# Tuning an antibody against an NlpC/P60 protein

The target is an NlpC/P60 domain-containing protein from Enterobacteriaceae.

Target sequence: MEWNKEAAIRLINARAGTRSQHACARYTREAIAAGGIRLDTTNLAKNYGSLLERAGFVKLWPGETILEGDVIVIQGITANEAGHMAMFNGSFWVSDFRQSKDIYPGPGYRKARPAYQIYRMK

Starting antibody Fv, numbered sequentially along each chain: VH: QVQLQQSGPGLVKPSQTLSLTCTVAGGSIINDDYIWSWIRQPAGKGLEWIGRIAYRGDTSYNPSLKSRVTISVDTSKNQFSLRLSSVTAEDTAVYYCARFRRSSSGSYVGADVWGKGTTVTVSS VL: AIRMTQSPSSLSASVGDRVTITCQASQDISDDVNWYQQKPGKAPKLLIYVASKLHTGVPSRFSGSGFGTDFTFTISSLQPEDIATYYCQQMMGEGVTFGQGTKLEIK

All structures and binding changes here are computed predictions, not measurements.

## 1. Heavy R102I and light D28S

Heavy Arg102, in CDR-H3, rests against the target's Val58 and Trp61 and hydrogen-bonds to the Lys59 backbone. Light Asp28, in CDR-L1, touches target Gln75.

According to the structural model, the pair sharply decreases binding, and the antibody cannot be placed reliably. Isoleucine lacks arginine's reach and hydrogen-bonding tip, which may matter, but either mutation could be responsible. The starting antibody remains the working design.

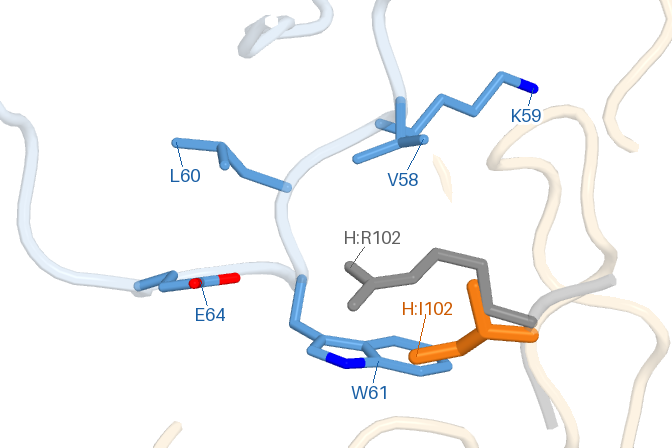
Heavy R102I overlaid on the earlier pose near Val58, Lys59 and Trp61, with the old side chain gray, the new one orange and target residues blue. Throughout, dashed lines are the polar contacts of just the one model drawn; only those that persist from model to model count as bonds in the text.

## 2. Heavy S60A and heavy G106V

Heavy Ser60, in CDR-H2, grazes target Pro62 and Gly63. Heavy Gly106, in CDR-H3, makes a backbone-to-backbone hydrogen bond with target Lys59.

Checked in silico, this looks like a major downgrade, with no convincing bound structure. A branched valine could distort the loop where glycine meets the target, though the lost serine hydroxyl may also count. Neither mutation is kept.

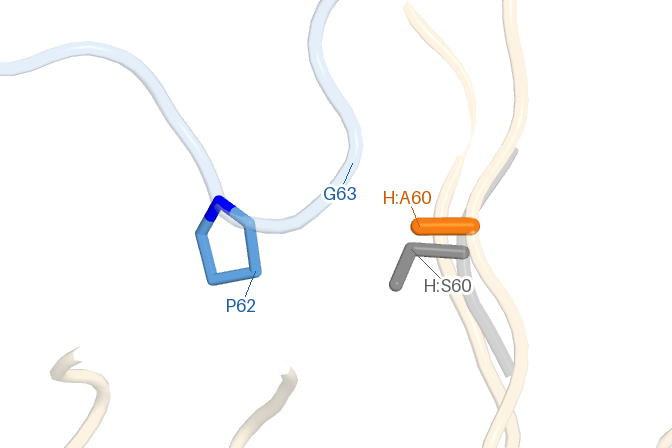
Heavy S60A beside target Pro62 and Gly63.

## 3. Heavy I35L

Heavy Ile35, in CDR-H1, sits against target Trp61.

In the model, I35L seems to diminish affinity severely, leaving the binding mode uncertain. Leucine is the same size but branches farther from the backbone, so the fit around the tryptophan may depend on exact shape. Isoleucine stays.

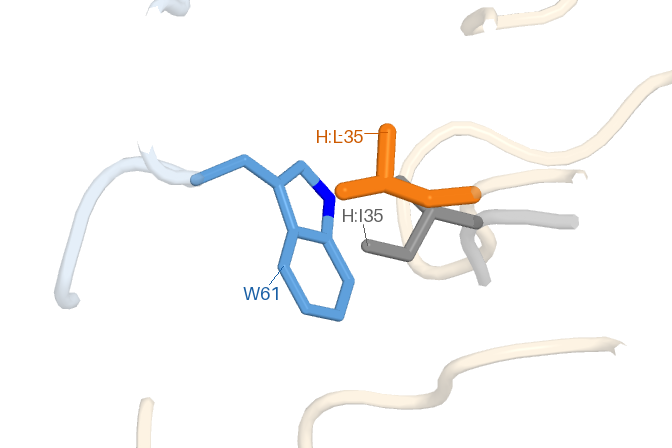
Heavy I35L next to target Trp61.

## 4. Light D32Y and light E94Y

Light Asp32, in CDR-L1, forms a salt bridge with target Lys59. Light Glu94, in CDR-L3, forms another with target Arg113 and leans on Tyr116.

For this double mutant, predicted affinity declines steeply and no trustworthy complex emerges. Replacing both acids with bulky, neutral rings probably costs charge pairing and adds crowding, though the two positions cannot be judged separately. Both are dropped.

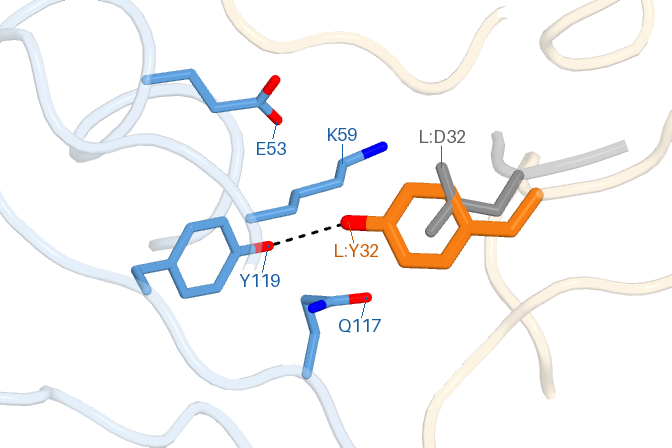
Light D32Y among target Glu53, Lys59, Gln117 and Tyr119.

## 5. Heavy Y108F

Heavy Tyr108, in CDR-H3, lies against target Lys59, Leu60, Trp61 and Gln117, hydrogen-bonding to Gln117 and the Leu60 backbone.

The Y108F mutation boosts predicted affinity. Phenylalanine keeps the same packing partners without the hydrogen bonds. Light Asp32 also loses its salt bridge to target Lys59, and light Met92 its contact with Gln117. These losses don't explain a gain; perhaps the hydroxyl never repaid the cost of shedding its water. This becomes the working design.

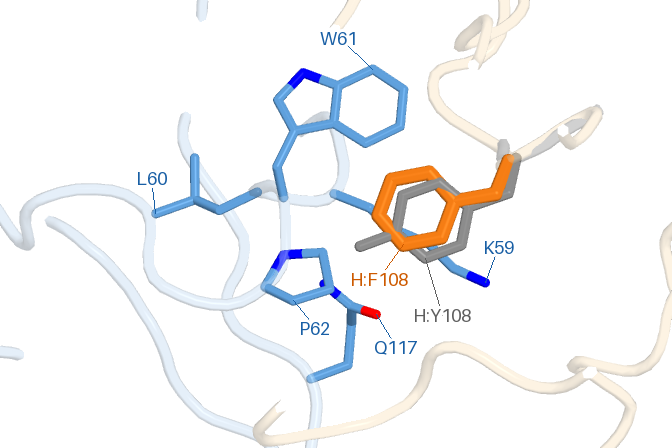
Heavy Y108F with target Lys59, Leu60, Trp61 and Gln117.

## 6. Light S30D

Light Ser30, in CDR-L1, has no consistent contact with the target.

Where S30D is made, computed affinity is essentially preserved. The aspartate brushes target Lys46 and Gln75, while a salt bridge that the working design makes between light Asp28 and Lys46 disappears. The neighboring acids may simply compete for the lysine. The working design is unchanged.

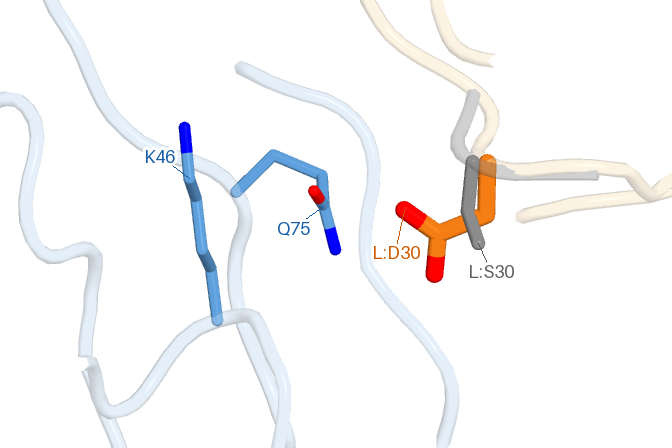
Light S30D near target Lys46 and Gln75.

## 7. Heavy R102E

Heavy Arg102 still lies along target Val58 and Trp61, hydrogen-bonded to the Lys59 backbone.

According to the structural model, R102E greatly decreases binding, and no dependable pose is found. Glutamate is shorter, cannot donate that hydrogen bond and brings negative charge near target Glu64. As with isoleucine earlier, losing arginine's long donor side chain is a plausible cause. Arginine stays.

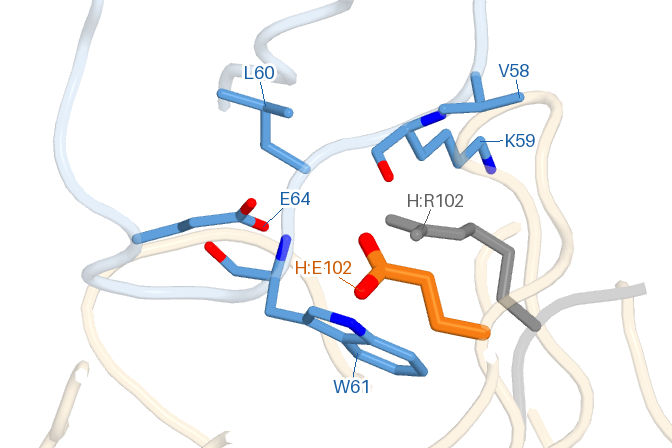
Heavy R102E overlaid on the earlier pose, with target Val58, Lys59, Trp61 and Glu64.

## 8. Heavy S105G and light G93K

Heavy Ser105, in CDR-H3, skims target Glu53 and Phe57. Light Gly93, in CDR-L3, hydrogen-bonds backbone to backbone with target Tyr116.

Checked in silico, the combination looks like a big downgrade. Heavy Gly105 keeps the faint contacts. Light Lys93 hydrogen-bonds to target Tyr104 and the Arg113 backbone and packs against Ala115 and Tyr116, but it loses the Tyr116 backbone bond and sits near Arg113's positive charge.

Light Asp32 regains its salt bridge, light Asp28 loses its own, and light Ile2 and Met92 let go of target Ala115. Repulsion and a displaced light chain could explain the drop, as could a floppier CDR-H3. Neither mutation is kept.

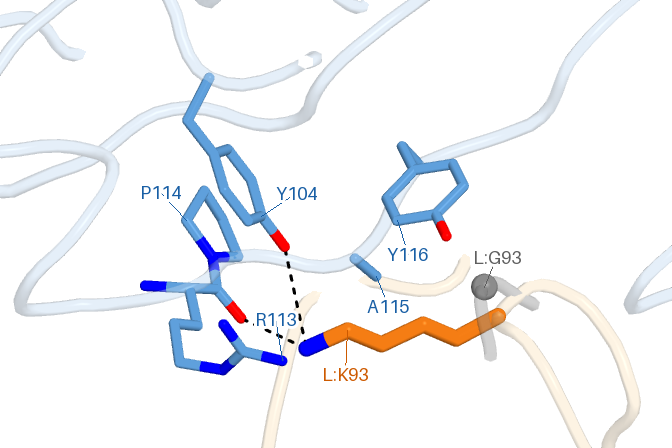
Light G93K among target Tyr104, Arg113, Ala115 and Tyr116.

## 9. Heavy S105T

Heavy Ser105 makes only glancing contact with target Glu53 and Phe57.

In the model, S105T seems to leave affinity intact. Threonine grazes the same residues, so its extra methyl probably finds little to grip. The working design retains serine.

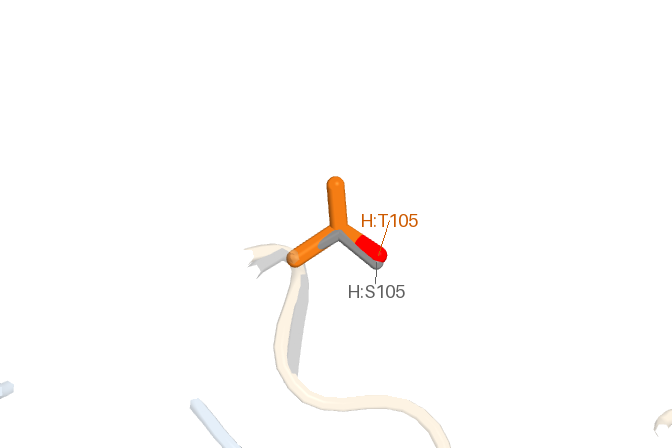
Heavy S105T, with no target residue close enough to be drawn.

## 10. Heavy R102E and light Q27V

Heavy Arg102 contacts the target's Val58, Lys59 and Trp61. Light Gln27, in CDR-L1, hydrogen-bonds to the backbones of target Arg113 and Ala115 and rests on Pro114.

For this mutant, modelled affinity falls drastically, with no reliable placement on the target. Valine cannot make glutamine's side-chain hydrogen bonds, but R102E alone already gives such a result, so the effect of Q27V is unknown. Both are discarded.

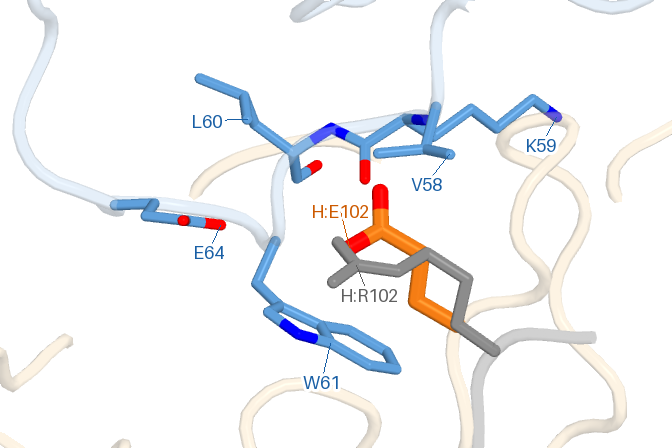
Heavy R102E superimposed on the earlier pose beside target Val58, Lys59, Trp61 and Glu64.

## 11. Heavy F108G

Heavy Phe108 nestles against target Lys59, Leu60, Trp61 and Gln117.

The F108G mutation badly compromises predicted affinity, and the model cannot settle on a complex. Removing the ring likely leaves a cavity and loosens the loop. Alongside Y108F, this suggests that the ring matters and the hydroxyl is dispensable. Phenylalanine stays.

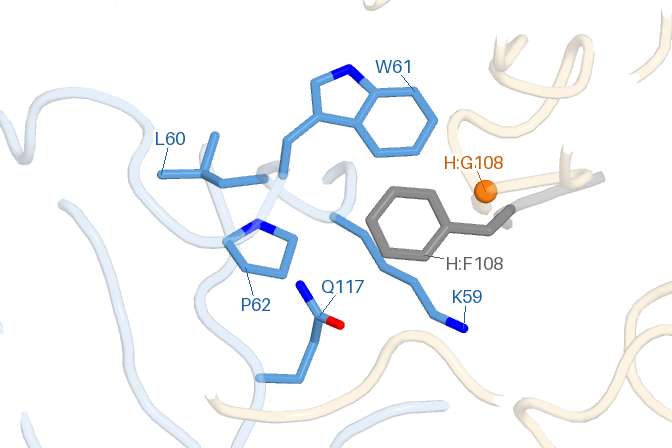
Heavy F108G facing target Lys59, Leu60, Trp61 and Gln117.

## 12. Heavy T59S and light D32N

Heavy Thr59, in CDR-H2, just reaches target Gly63. Light Asp32 now only brushes target Lys59.

Where both mutations are made, predicted affinity climbs. Light Asn32 hydrogen-bonds to Lys59. Heavy Ser59 still only grazes Gly63, but its neighbors gain hydrogen bonds: heavy Asp58 to target Thr65, and heavy Ser60 to the target's Pro62 backbone. A better-seated CDR-H2, the renewed lysine contact or both may be responsible. The pair joins the working design.

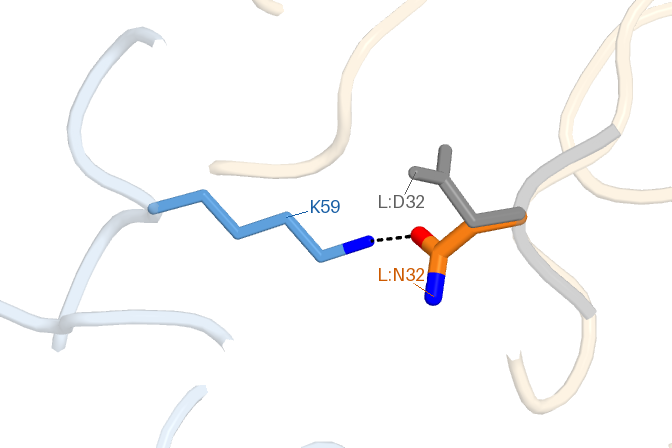
Light D32N beside target Lys59.

## 13. Heavy S105G and light D28F

Heavy Ser105 lightly touches target Glu53 and Phe57. Light Asp28 forms a salt bridge with target Lys46 and packs against Gln75.

According to the structural model, the pair strongly decreases binding. Heavy Gly105 keeps its marginal contacts, and light Phe28 meets Gln75 but cannot pair with Lys46. That bridge also vanishes in mutant 6 without a clear penalty, so it may not be the whole story. S105G, shared with mutant 8, is another suspect. Neither mutation is kept.

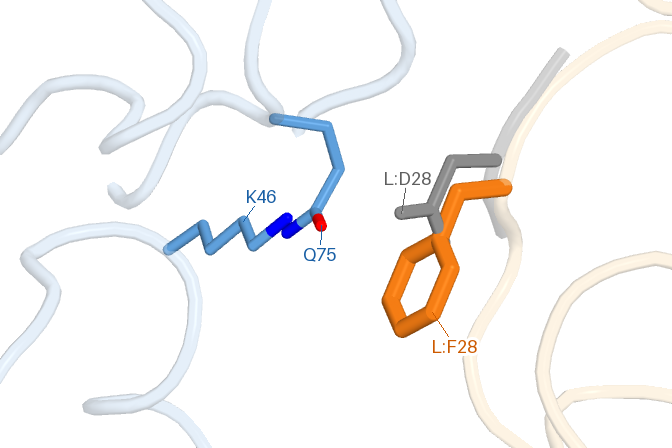
Light D28F near target Lys46 and Gln75.

## 14. Heavy R52H and light S30D

Heavy Arg52, in CDR-H2, hydrogen-bonds to the backbone of target Pro62. Light Ser30 now skims target Gln75.

Checked in silico, this looks like an upgrade. Heavy His52 keeps the hydrogen bond and adds packing against Pro62. Heavy Asp58 settles against target Glu64 and Thr65, and heavy Ser60 trades its Pro62 hydrogen bond for packing. Light Asp30 just brushes target Lys46 and Gln75.

The compact histidine may let CDR-H2 sit closer. S30D alone changes little in mutant 6, which points toward R52H, although the background has since changed. Both enter the working design.

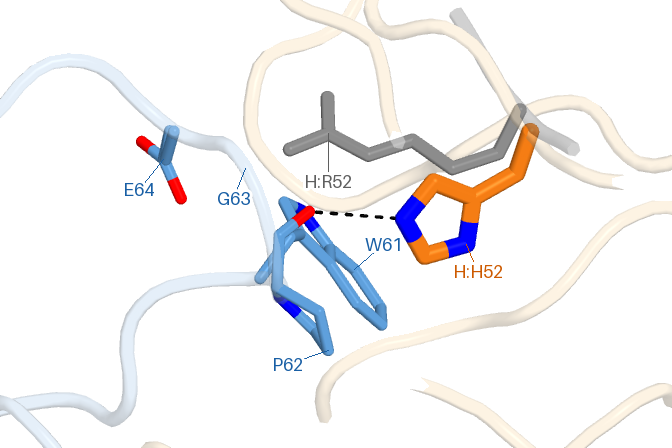
Heavy R52H with target Trp61, Pro62, Gly63 and Glu64.

## 15. Heavy Y34N

Heavy Tyr34, in CDR-H1, makes only a fleeting contact with target Trp61.

In the model, Y34N seems to leave affinity about the same. Asparagine's contact is just as faint, suggesting that this ring contributes little. The working design keeps tyrosine.

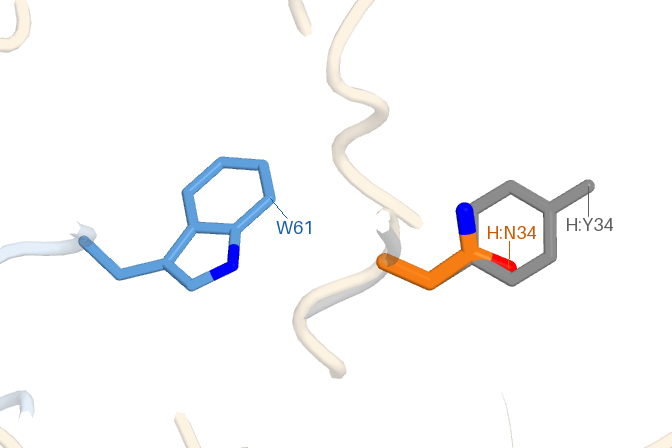
Heavy Y34N near target Trp61.

## The best design

Mutant 14 is the best overall, carrying heavy R52H, T59S and Y108F with light S30D and D32N. Its interface is modelled with confidence, and it is predicted to bind far better than the starting antibody.

Final sequence: VH: QVQLQQSGPGLVKPSQTLSLTCTVAGGSIINDDYIWSWIRQPAGKGLEWIGHIAYRGDSSYNPSLKSRVTISVDTSKNQFSLRLSSVTAEDTAVYYCARFRRSSSGSFVGADVWGKGTTVTVSS VL: AIRMTQSPSSLSASVGDRVTITCQASQDIDDNVNWYQQKPGKAPKLLIYVASKLHTGVPSRFSGSGFGTDFTFTISSLQPEDIATYYCQQMMGEGVTFGQGTKLEIK

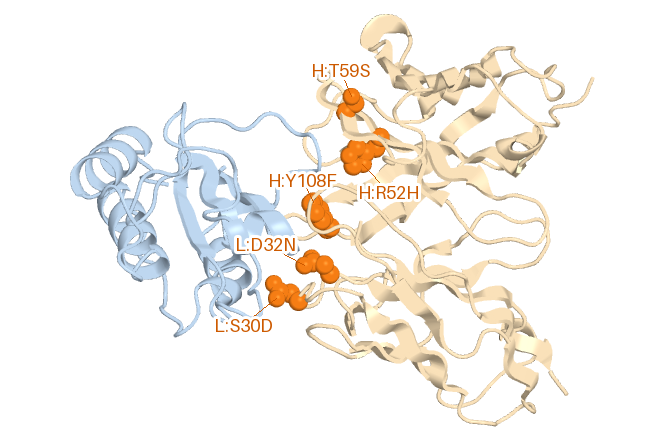
The final complex, with the target pale blue, the antibody pale orange and the changed side chains as orange spheres.

## What this target wants

The predictions favor a closely fitted, largely nonpolar surface around target Trp61, built from heavy Ile35, Phe100 and Phe108 and light Met91. Heavy 108 does best with a plain aromatic ring. Heavy 102 favors arginine, which in the final model packs against target Val58 and Trp61, bonds to the Lys59 backbone and forms a salt bridge with Glu64, despite lying near Lys122.

Polar contacts surround this core. Heavy Gly106 and light Asn32 hold target Lys59, heavy Ser107 meets Glu53, and heavy His52 and Asp58 engage the loop from Pro62 to Thr65. Light Gln27, Met92 and Gly93 grip the stretch from target Arg113 to Tyr116, while light Asp28 and Glu94 answer the positive charges of Lys46 and Arg113.

The predictions argue against reshaping heavy Ile35, removing the ring at heavy 108 or putting an acid at heavy 102. On evidence from paired mutations only, they also disfavor enlarging the backbone-bonding glycines, swapping light-chain acids for aromatics and placing glycine at heavy 105. The modelled gains all come from modest changes that preserve the packing around Trp61.